How does an antibody grip a surface that mixes opposite charges with greasy side chains? This site, on an HTH arsR-type domain-containing protein from Pseudomonadota, offers glutamates and leucines in one stretch and an arginine beside a methionine in another.

Target sequence: MEDKYVIKALAALAQPNRLQIFRLLVVKGAEGLTPALIAEELGMPANTLSFHLKELMHADLISQERSGRMAFPQISRHFS

Starting antibody Fv: VH: QVQLQQSGAELVKPGASVKLSCKASGYTFTDHDMNWVRQRPEQGLEWIGWIDPKDGETQYNEKFKGKATLTTDTSSSTAYMQLSRLTSEDSAVYFCARLSESYSYDYWGQGTLVTVSA VL: DIVMTQSPATLSVTPGDRVSLSCRASQSISYYLHWYQQKSHESPRLLIKYAKFLLSGIPSRFSGSGSGSDFTLSINSVEPEDVGVYYCQNYSNDRATFGAGTKLELK

A model of the two together, with the target as the first chain:
């Protein structure tokens, strides 16, 4: 993995909310967690969660999987 | 406050059609799919279908294809369901219900009674 | 298509009883199971979302558990006002499915 991607990933995880989200997705993400369910599990406001999910996606740490119109943030495939 | 106000009871003859309405207030109408649910006397809840007010996309329970037609008027924040070729089996209470971001039905209309009687 | 099976169909109870209502999905639905209460002549009311999260204003005697395909709604001490029909519901593949309901009634 190139250094710029590692630094980008570390920068994205250097925030308590994003680290908490990432840990949840590592443990439970394969079961399919919608943003609304993540917000409930973490007790995080929806707008705060939305912001942090975008930051994690920008860093390629998570991607969005779909089942019909339902969307599920998941750990990016290169971490599996 | 979110409210779903449904049209009044209908008494109709077999073979007729009816158009039920569900007026939404207290939220952005185009942000949530509107769903319709049937409940026949002493029976459970049956999902009929949904409509996305943003673009008019619909999905129907196969059981209700050809029976129910869902539409919306975004200028009045109103969803409609037309039921066609009514029979006594269509006598029921019909609810509208808003789909939440959790994919649950967090707000329901009061229901519209449709009675199909010869 | 997902089939939701609720049992029992009717549950007769005495106030103060602890009760459990079952909902089983025909395939895994993860945590995407919601519970509703419908009292006589009323619209359904959302009680629990995502199997276990109570809606605001729902008494703490209600709880939900389960994941995957087996789910339980529990009332730890039934009150007379809990009489009604309880439905589980799932949304999958752009379709909603309700269970047939469990009627809770007093002896």
């Amino acid at each position: 993995m190139e250094d710029k991607y590692v630094i980008k990933a570390l920068a994205a995880l250097a925030q308590p909310n994003r680290l908490q989200i990432f840990r949840l997705l590592v443990v439970k993400g394969a079961e399919g967690l919608t943003p609304a369910l993540i917000a409930e599990e973490l007790g995080m406001p929806a707008n705060t969660l939305s912001f942090h999910l975008k930051e994690l996606m920008h860093a390629d740490l998570i991607s969005q999987e779909r089942s019909g119109r339902m969307a599920f943030p998941q750990i990016s495939r290169h971490f599996s | 406050q979110v409210q779903l106000q449904q049209s009044g009871a209908e008494l109709v003859k077999p073979g007729a059609s009816v158009k039920l309405s569900c007026k939404a207030s207290g939220y952005t109408f185009t942000d949530h799919d509107m769903n319709w649910v049937r409940q026949r006397p002493e029976q459970g809840l049956e999902w009929i279908g949904w409509i996305d007010p943003k673009d008019g996309e619909t999905q129907y329970n196969e059981k209700f294809k050809g029976k129910a037609t869902l539409t919306t008027d975004t200028s009045s924040s109103t969803a409609y369901m037309q039921l066609s070729r009514l029979t006594s089996e269509d006598s029921a209470v019909y609810f509208c219900a808003r789909l939440s971001e959790s994919y649950s039905y967090d707000y329901w209309g009061q229901g519209t009674l449709v009675t199909v009687s010869a | 298509d997902i089939v939701m099976t609720q049992s029992p169909a009717t549950l007769s109870v005495t106030p103060g009883d602890r009760v459990s209502l079952s909902c089983r999905a025909s395939q895994s639905i993860s945590y995407y199971l919601h519970w509703y209460q419908q009292k006589s002549h009323e619209s359904p009311r959302l009680l629990i979302k995502y199997a276990k999260f109570l809606l605001s204003g729902i008494p703490s005697r209600f709880s939900g558990s389960g994941s995957g395909s087996d789910f339980t709604l529990s009332i730890n001490s039934v009150e007379p006002e809990d009489v009604g029909v309880y439905y589980c519901q799932n949304y999958s593949n752009d379709r909603a499915t309700f269970g047939a309901g469990t009627k809770l009634e007093l002896k």

All structures and binding effects here are model predictions, and experiments might show something different. Antibody residues carry H: or L: for the heavy or light chain, target residues have no prefix, and numbering is sequential along each chain. Each variant is made from the best design so far, the incumbent, and compared with it.

Problem. L:Phe53 lies against Glu40 and Glu41, L:Tyr91 rests on Met70, and H:His32 has no lasting contact. What follows from H:H32Y, L:F53Y and L:Y91F?

Solution. Computed binding goes down, and the start remains the incumbent. L:Tyr53 gains a hydrogen bond to Glu41, but L:Phe91 only grazes Met70, and L:Ser30 and L:Tyr31 lose their hold on Glu31. Those losses may outweigh the gains.

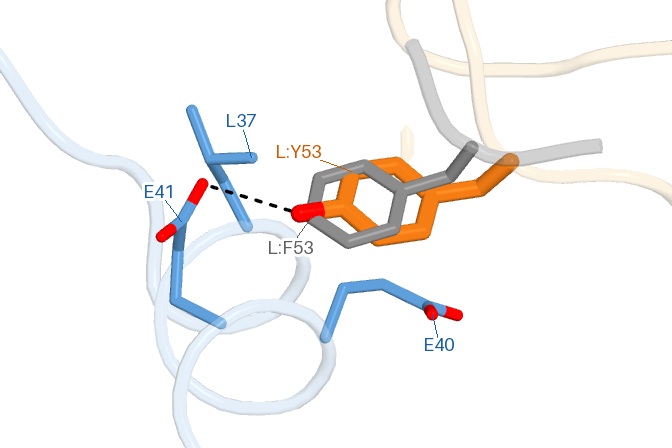
L:F53Y is shown by Leu37, Glu40 and Glu41, with the old side chain gray, the new one orange and target residues blue. Each close-up shows one of several predicted models, with close polar atoms joined by dashes; the text counts only contacts that most of the models share.

Problem. Suppose L:F53Y and L:Y91F come instead with H:S104N and L:A96T, at two positions without steady contact. What then?

Solution. Computed binding is about level, so the incumbent stays. L:Tyr53 again bonds to Glu41, and this time L:Phe91 stays against Met70. The other two positions remain out of contact. An added hydrogen bond does not guarantee a gain.

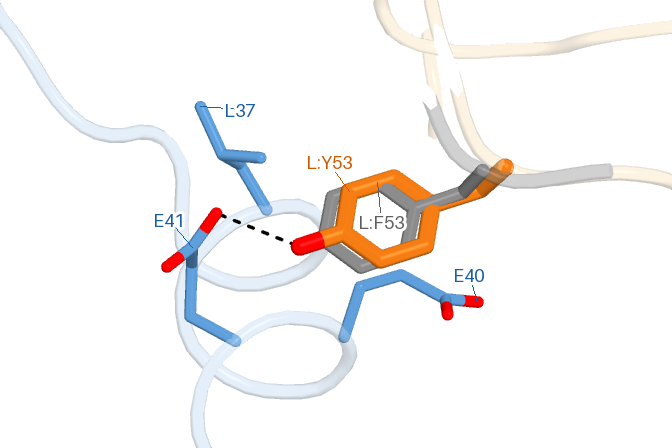
L:F53Y appears beside Leu37, Glu40 and Glu41.

Problem. H:Asp52 forms a salt bridge with Arg69, and L:Asn93 brushes Ser67. L:Ser30 and L:Tyr31 hydrogen-bond to Glu31, the tyrosine also covering Leu33 and Leu37. How do H:D52G, L:S30H, L:Y31W and L:N93G fare?

Solution. Computed binding goes up, and all four swaps carry forward. L:His30 leans on Glu31, while L:Trp31 spans Glu31 and both leucines and bonds to the Gly32 backbone. L:Gly93 makes a backbone-to-backbone hydrogen bond with Arg69, and H:Asp55 takes over the lost salt bridge. The broad indole and flexible glycine plausibly fit better, though no swap is isolated here.

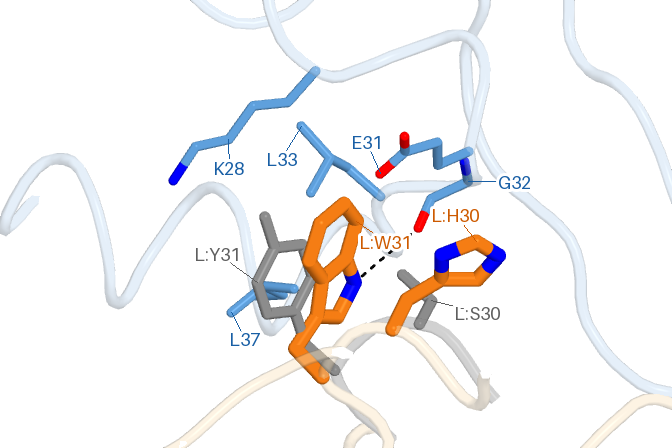
L:Y31W and L:S30H are drawn with Glu31, Gly32, Leu33 and Leu37.

Problem. H:Tyr103 and L:Tyr32 both press on Thr34 and Met70, and the latter bonds to the Gly32 backbone. H:Gly52 skims Arg69, and L:Phe53 meets Glu40 and Glu41. What do H:G52A, H:Y103E, L:Y32D and L:F53R do?

Solution. Computed binding goes down sharply. No reliable complex is predicted, so new contacts cannot be read. Replacing the rings around Met70 with carboxylates probably removes packing and puts charge against a nonpolar side chain.

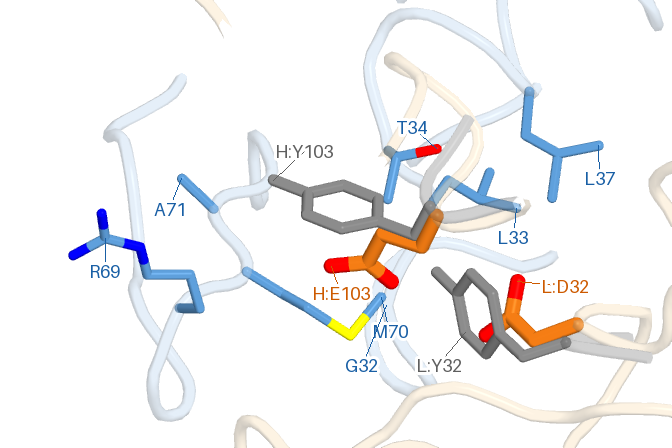
L:Y32D and H:Y103E are laid onto the incumbent's pose near Gly32, Thr34 and Met70.

Problem. L:Tyr50 hydrogen-bonds to Thr34 and covers Ala36 and Leu37, L:His30 touches Glu31, and L:Phe53 touches Glu40 and Glu41. What about L:H30I, L:Y50D and L:F53L?

Solution. Down goes computed binding, by a wide margin, leaving no trustworthy placement. One suspect is L:Asp50, which offers no ring to Leu37 and brings negative charge toward an acidic helix.

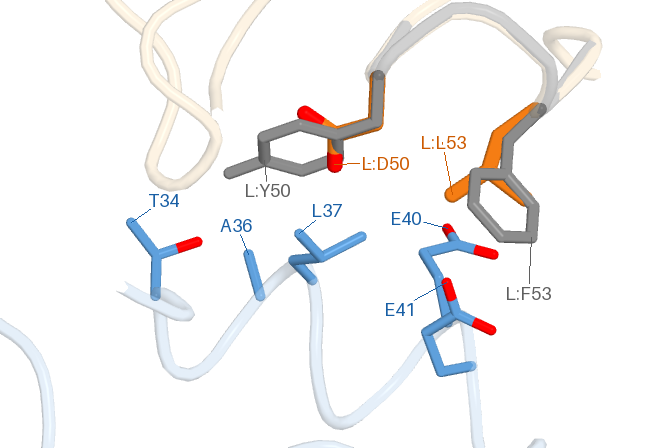
L:Y50D and L:F53L are overlaid on the incumbent's pose by Thr34, Leu37, Glu40 and Glu41.

Problem. H:Trp50 lies against Arg69, while H:Ser100 and H:Ser104 hold nothing steadily. Which way do H:W50D, H:S100G and H:S104T move things?

Solution. They send computed binding up, and this variant becomes the incumbent. H:Asp50 forms a salt bridge with Arg69 as H:Asp55 gives one up. H:Asp33 and H:Gln59 close against the arginine, and the H:Glu57 backbone bonds to it. Since the other two swaps still make no contact, a snugger acidic pocket is the likeliest explanation.

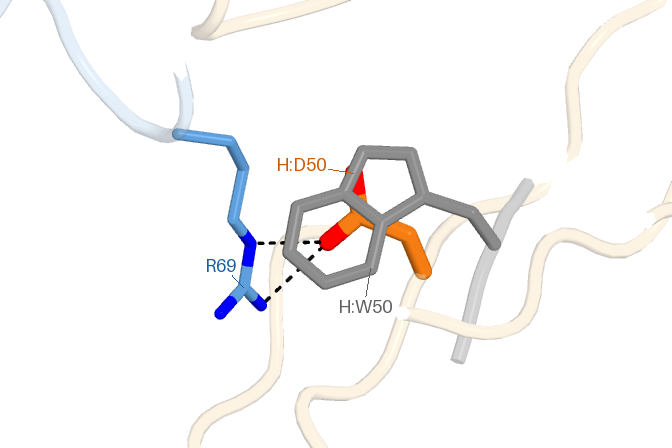
H:W50D is shown with Arg69.

Problem. H:Tyr103 now bonds to the Ala71 backbone as well as covering Thr34 and Met70. H:Gly52 and H:Ser102 just reach Arg69 and Ala36, respectively. What comes of H:G52V, H:S102Y and H:Y103K?

Solution. Computed binding goes far down, with no dependable pose. Lysine may be a poor substitute for a flat ring on Met70, and the added bulk at the other positions could crowd the interface.

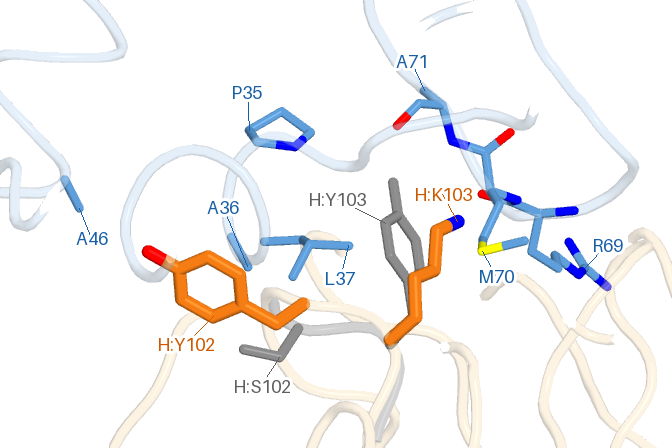
H:Y103K and H:S102Y are placed on the incumbent's pose near Ala36, Met70 and Ala71.

Problem. H:Gln59 rests on Arg69, H:Thr58 grazes it, H:Ser102 grazes Ala36, and L:Tyr50 holds Thr34, Ala36 and Leu37. How does a variant with H:T58Y, H:Q59I, H:S102V and L:Y50L compare?

Solution. Its computed binding goes down steeply, and its position on the target is uncertain. Leucine cannot supply the tyrosine's hydrogen bond to Thr34, although disturbance around Arg69 could matter as much.

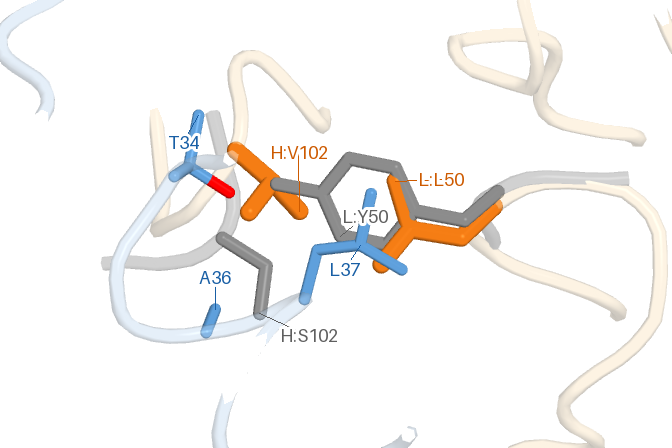
L:Y50L and H:S102V are set on the incumbent's pose beside Thr34, Ala36 and Leu37.

Problem. H:Asp50 pairs with Arg69, L:Trp31 covers Glu31 through Leu33 and Leu37, L:Phe53 meets Leu37, Glu40 and Glu41, and H:Asp31 has no steady partner. What happens with H:D31S, H:D50W, L:W31Y and L:F53Y?

Solution. Here computed binding goes down. L:Tyr31 bonds to Glu31 but leaves Gly32, and L:Tyr53 bonds to Glu41 but leaves Leu37. H:Trp50 lies on Arg69, which now pairs with H:Asp55 and H:Glu57. Undoing two swaps from earlier gains probably accounts for the loss.

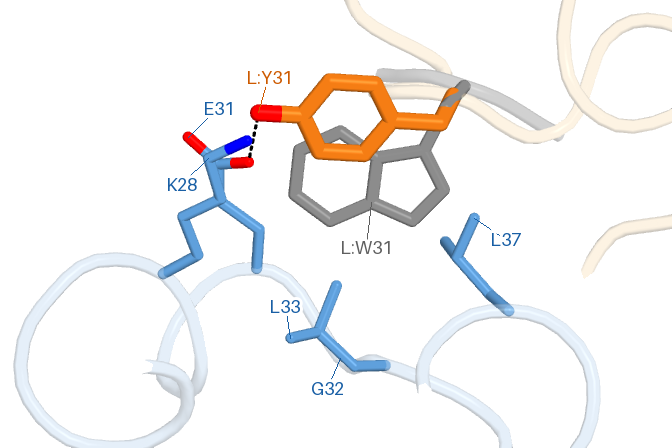
L:W31Y is drawn with Glu31, Gly32, Leu33 and Leu37.

Problem. L:Leu55, in CDR-L2, makes no steady contact with the target. What does L:L55Q do alone?

Solution. Computed binding goes up, and the swap is kept. Glutamine makes no steady contact either, while L:Lys49 loses packing against Glu40 and L:Tyr50 against Ala36. The contacts do not explain this gain.

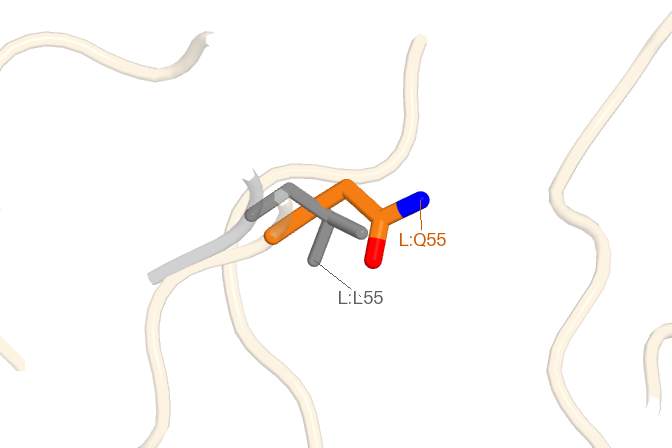
L:L55Q is shown with no target residue near enough to draw.

Problem. H:Asp33 forms a salt bridge with Arg69, L:Trp31 and L:Tyr32 bond to the Gly32 backbone, and L:Tyr50 bonds to Thr34. Where do H:D33I, L:W31F, L:Y32L and L:Y50H lead?

Solution. They take computed binding a long way down. H:Ile33 still touches Arg69, L:Phe31 touches Glu31 and Leu37, L:Leu32 touches Met70, and L:His50 touches Leu37. Yet their salt bridge and hydrogen bonds are gone, suggesting that packing alone is insufficient here.

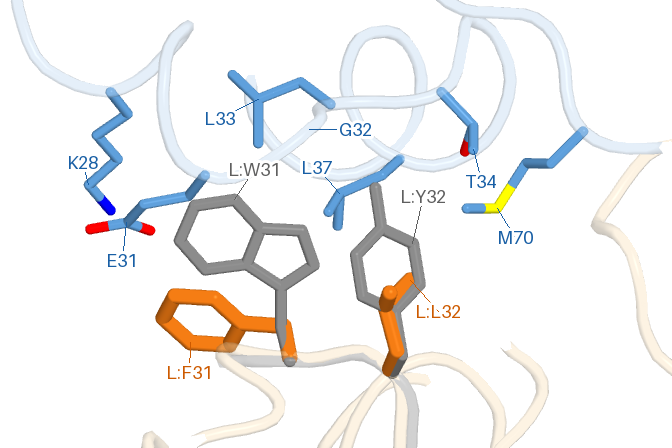
L:W31F and L:Y32L appear with Glu31, Gly32, Leu37 and Met70.

Problem. H:Glu57 hydrogen-bonds to Arg69 through its own backbone. What does reversing its charge with H:E57R do?

Solution. Computed binding hardly moves, and the swap is not kept. H:Arg57 makes the same backbone bond, which presumably explains why the side chain's charge matters so little.

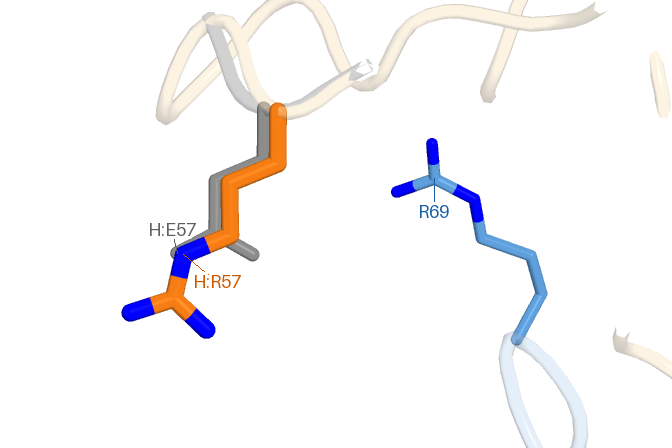
H:E57R is drawn beside Arg69.

Problem. L:Tyr91 sits on Met70, and the L:Ser92 backbone bonds to Ser67. H:Gly52 skims Arg69, and H:Glu101 skims Ala36. What is the effect of H:G52T, H:E101L, L:Y91R and L:S92A?

Solution. Computed binding goes down heavily, and no convincing complex emerges. A charge replacing a ring beside Met70 is again a candidate cause. So is crowding at H:52, though that glycine is never replaced alone.

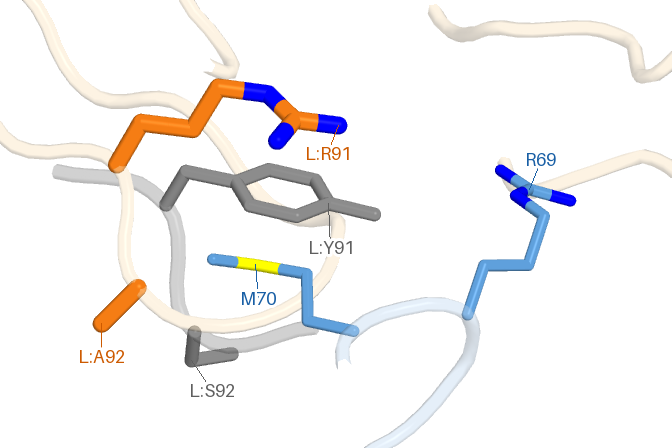
L:Y91R and L:S92A are shown with Arg69 and Met70.

Problem. L:Trp31 spreads over Glu31, Gly32, Leu33 and Leu37 and bonds to the Gly32 backbone. Asparagine can also donate a hydrogen bond, so how does L:W31N fare?

Solution. With this single swap, computed binding goes down. L:Asn31 merely brushes Leu37 and Glu41, the Gly32 bond disappears, and L:Phe53 comes off Leu37. This isolates the tryptophan's contribution, which likely depends on its reach and broad surface.

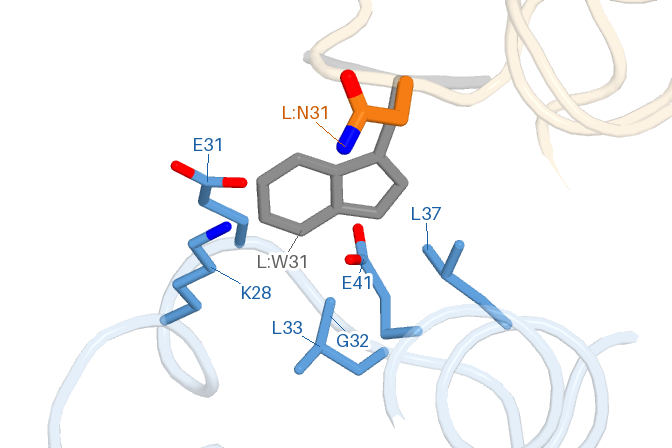
L:W31N appears among Glu31, Gly32, Leu33, Leu37 and Glu41.

Problem. H:Asp50 pairs with Arg69, H:Glu101 grazes Ala36, and L:His30 and L:Trp31 cover the patch around Glu31. What results from H:D50W, H:E101D, L:H30S and L:W31Y?

Solution. Computed binding goes down a great deal. L:Ser30 scarcely reaches Glu31, L:Tyr31 keeps only Leu37, and H:Asp101 still grazes Ala36. Arg69 lies on H:Trp50 and turns to H:Asp55 and H:Glu57. Loosening both regions together probably explains the size of the fall.

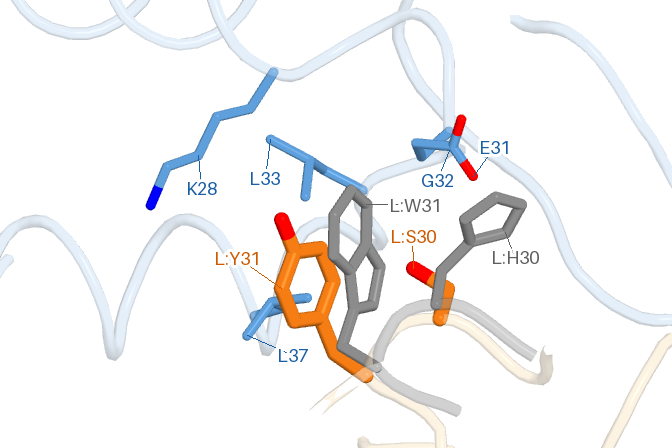
L:W31Y and L:H30S are drawn by Glu31, Gly32, Leu33 and Leu37.

Problem. Besides the H:Asp50 salt bridge to Arg69, the incumbent has hydrogen bonds from L:Ser92 to Ser67 and from L:Asp94 to the Gly68 backbone. What do H:D50G, L:S92K and L:D94A bring?

Solution. They bring computed binding down. H:Gly50 loses contact, L:Lys92 just brushes Met70, and L:Ala94 rests on Arg69 without a hydrogen bond. H:Asp55 and H:Glu57 again pair with the arginine, apparently without making up for the missing polar contacts.

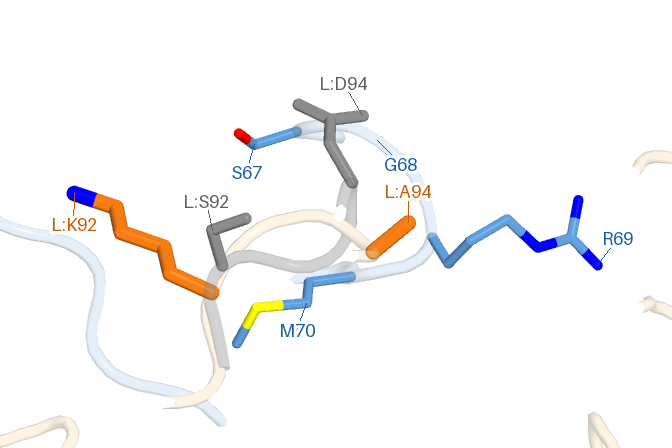
L:S92K and L:D94A are shown along Ser67, Gly68, Arg69 and Met70.

Problem. H:Asp50 and the L:Gly93 backbone hold Arg69, H:Tyr103 bonds to Ala71, and L:Tyr50 bonds to Thr34. How do H:D50E, H:Y103F, L:Y50M and L:G93D turn out?

Solution. Computed binding goes sharply down, with no settled pose. Both heavy-chain swaps look conservative, but the variant removes two tyrosine hydroxyls, lengthens the acid at Arg69 and puts a side chain where glycine approached closely. Any of these could contribute.

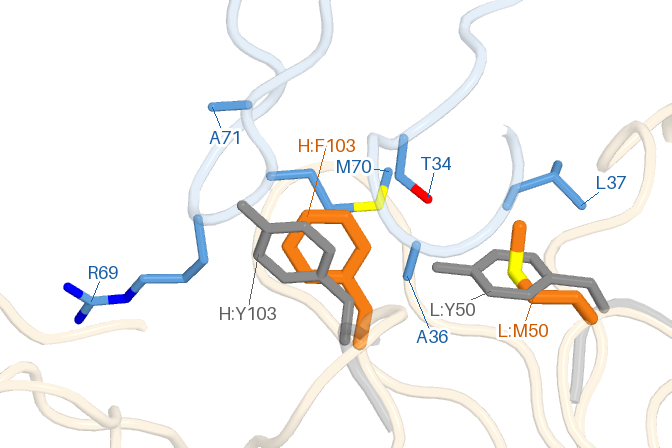
H:Y103F and L:Y50M are laid onto the incumbent's pose near Thr34, Leu37, Met70 and Ala71.

Problem. H:Tyr103 and L:Tyr32 touch Met70 and bond to the target's backbone, while L:Phe53 covers Leu37, Glu40 and Glu41. What of H:Y103L, L:Y32D and L:F53L?

Solution. Far down goes computed binding, and the antibody cannot be placed reliably. Losing aromatic surface and hydrogen bonds together is the likely cause, though the swaps cannot be separated.

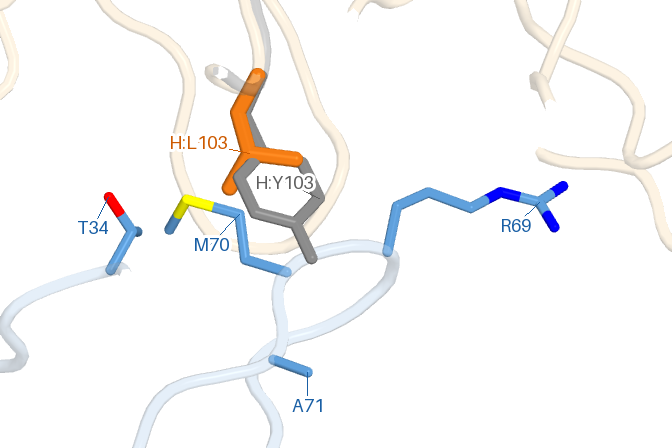
H:Y103L is overlaid on the incumbent's pose by Thr34, Arg69, Met70 and Ala71.

The best design overall is the incumbent that L:L55Q produces, which also carries H:W50D, H:D52G, H:S100G, H:S104T, L:S30H, L:Y31W and L:N93G. Its computed binding is far above the start's, and its interface is predicted with confidence.

Final sequence: VH: QVQLQQSGAELVKPGASVKLSCKASGYTFTDHDMNWVRQRPEQGLEWIGDIGPKDGETQYNEKFKGKATLTTDTSSSTAYMQLSRLTSEDSAVYFCARLGESYTYDYWGQGTLVTVSA VL: DIVMTQSPATLSVTPGDRVSLSCRASQSIHWYLHWYQQKSHESPRLLIKYAKFLQSGIPSRFSGSGSGSDFTLSINSVEPEDVGVYYCQNYSGDRATFGAGTKLELK

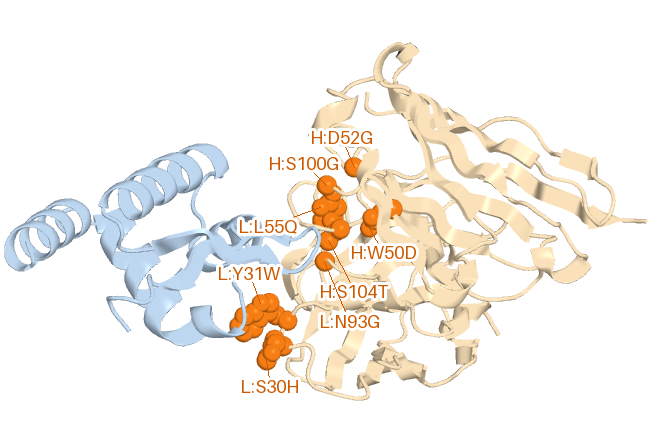
The whole final complex shows the target in pale blue and the antibody in pale orange, with side chains that differ from the start as orange spheres.

So what does this target want? Around Arg69, the predictions favor short acids at H:33 and H:50, with H:Gln59 alongside and glycine at H:52 and L:93. L:Ser92 and L:Asp94 add hydrogen bonds to neighboring Ser67 and Gly68. H:57 works through its backbone and accepts either glutamate or arginine.

Elsewhere they favor rings that both pack and hydrogen-bond. The clearest case is L:Trp31, over Gly32 and the leucines. Combined swaps also support L:Tyr50 at Thr34 and Leu37, and H:Tyr103 and L:Tyr32 around Met70, where L:Tyr91 adds packing. On the acidic helix, L:Phe53 supplies a flat surface, while L:Lys49 and L:Lys52, never varied, pair with Glu40 and Glu41. Glutamine is favored over leucine at L:55 for no visible reason.

The predictions disfavor variants that put charges in place of the rings around Met70, shrink L:Trp31, strip the aspartates from the Arg69 pocket, or keep packing while giving up hydrogen bonds.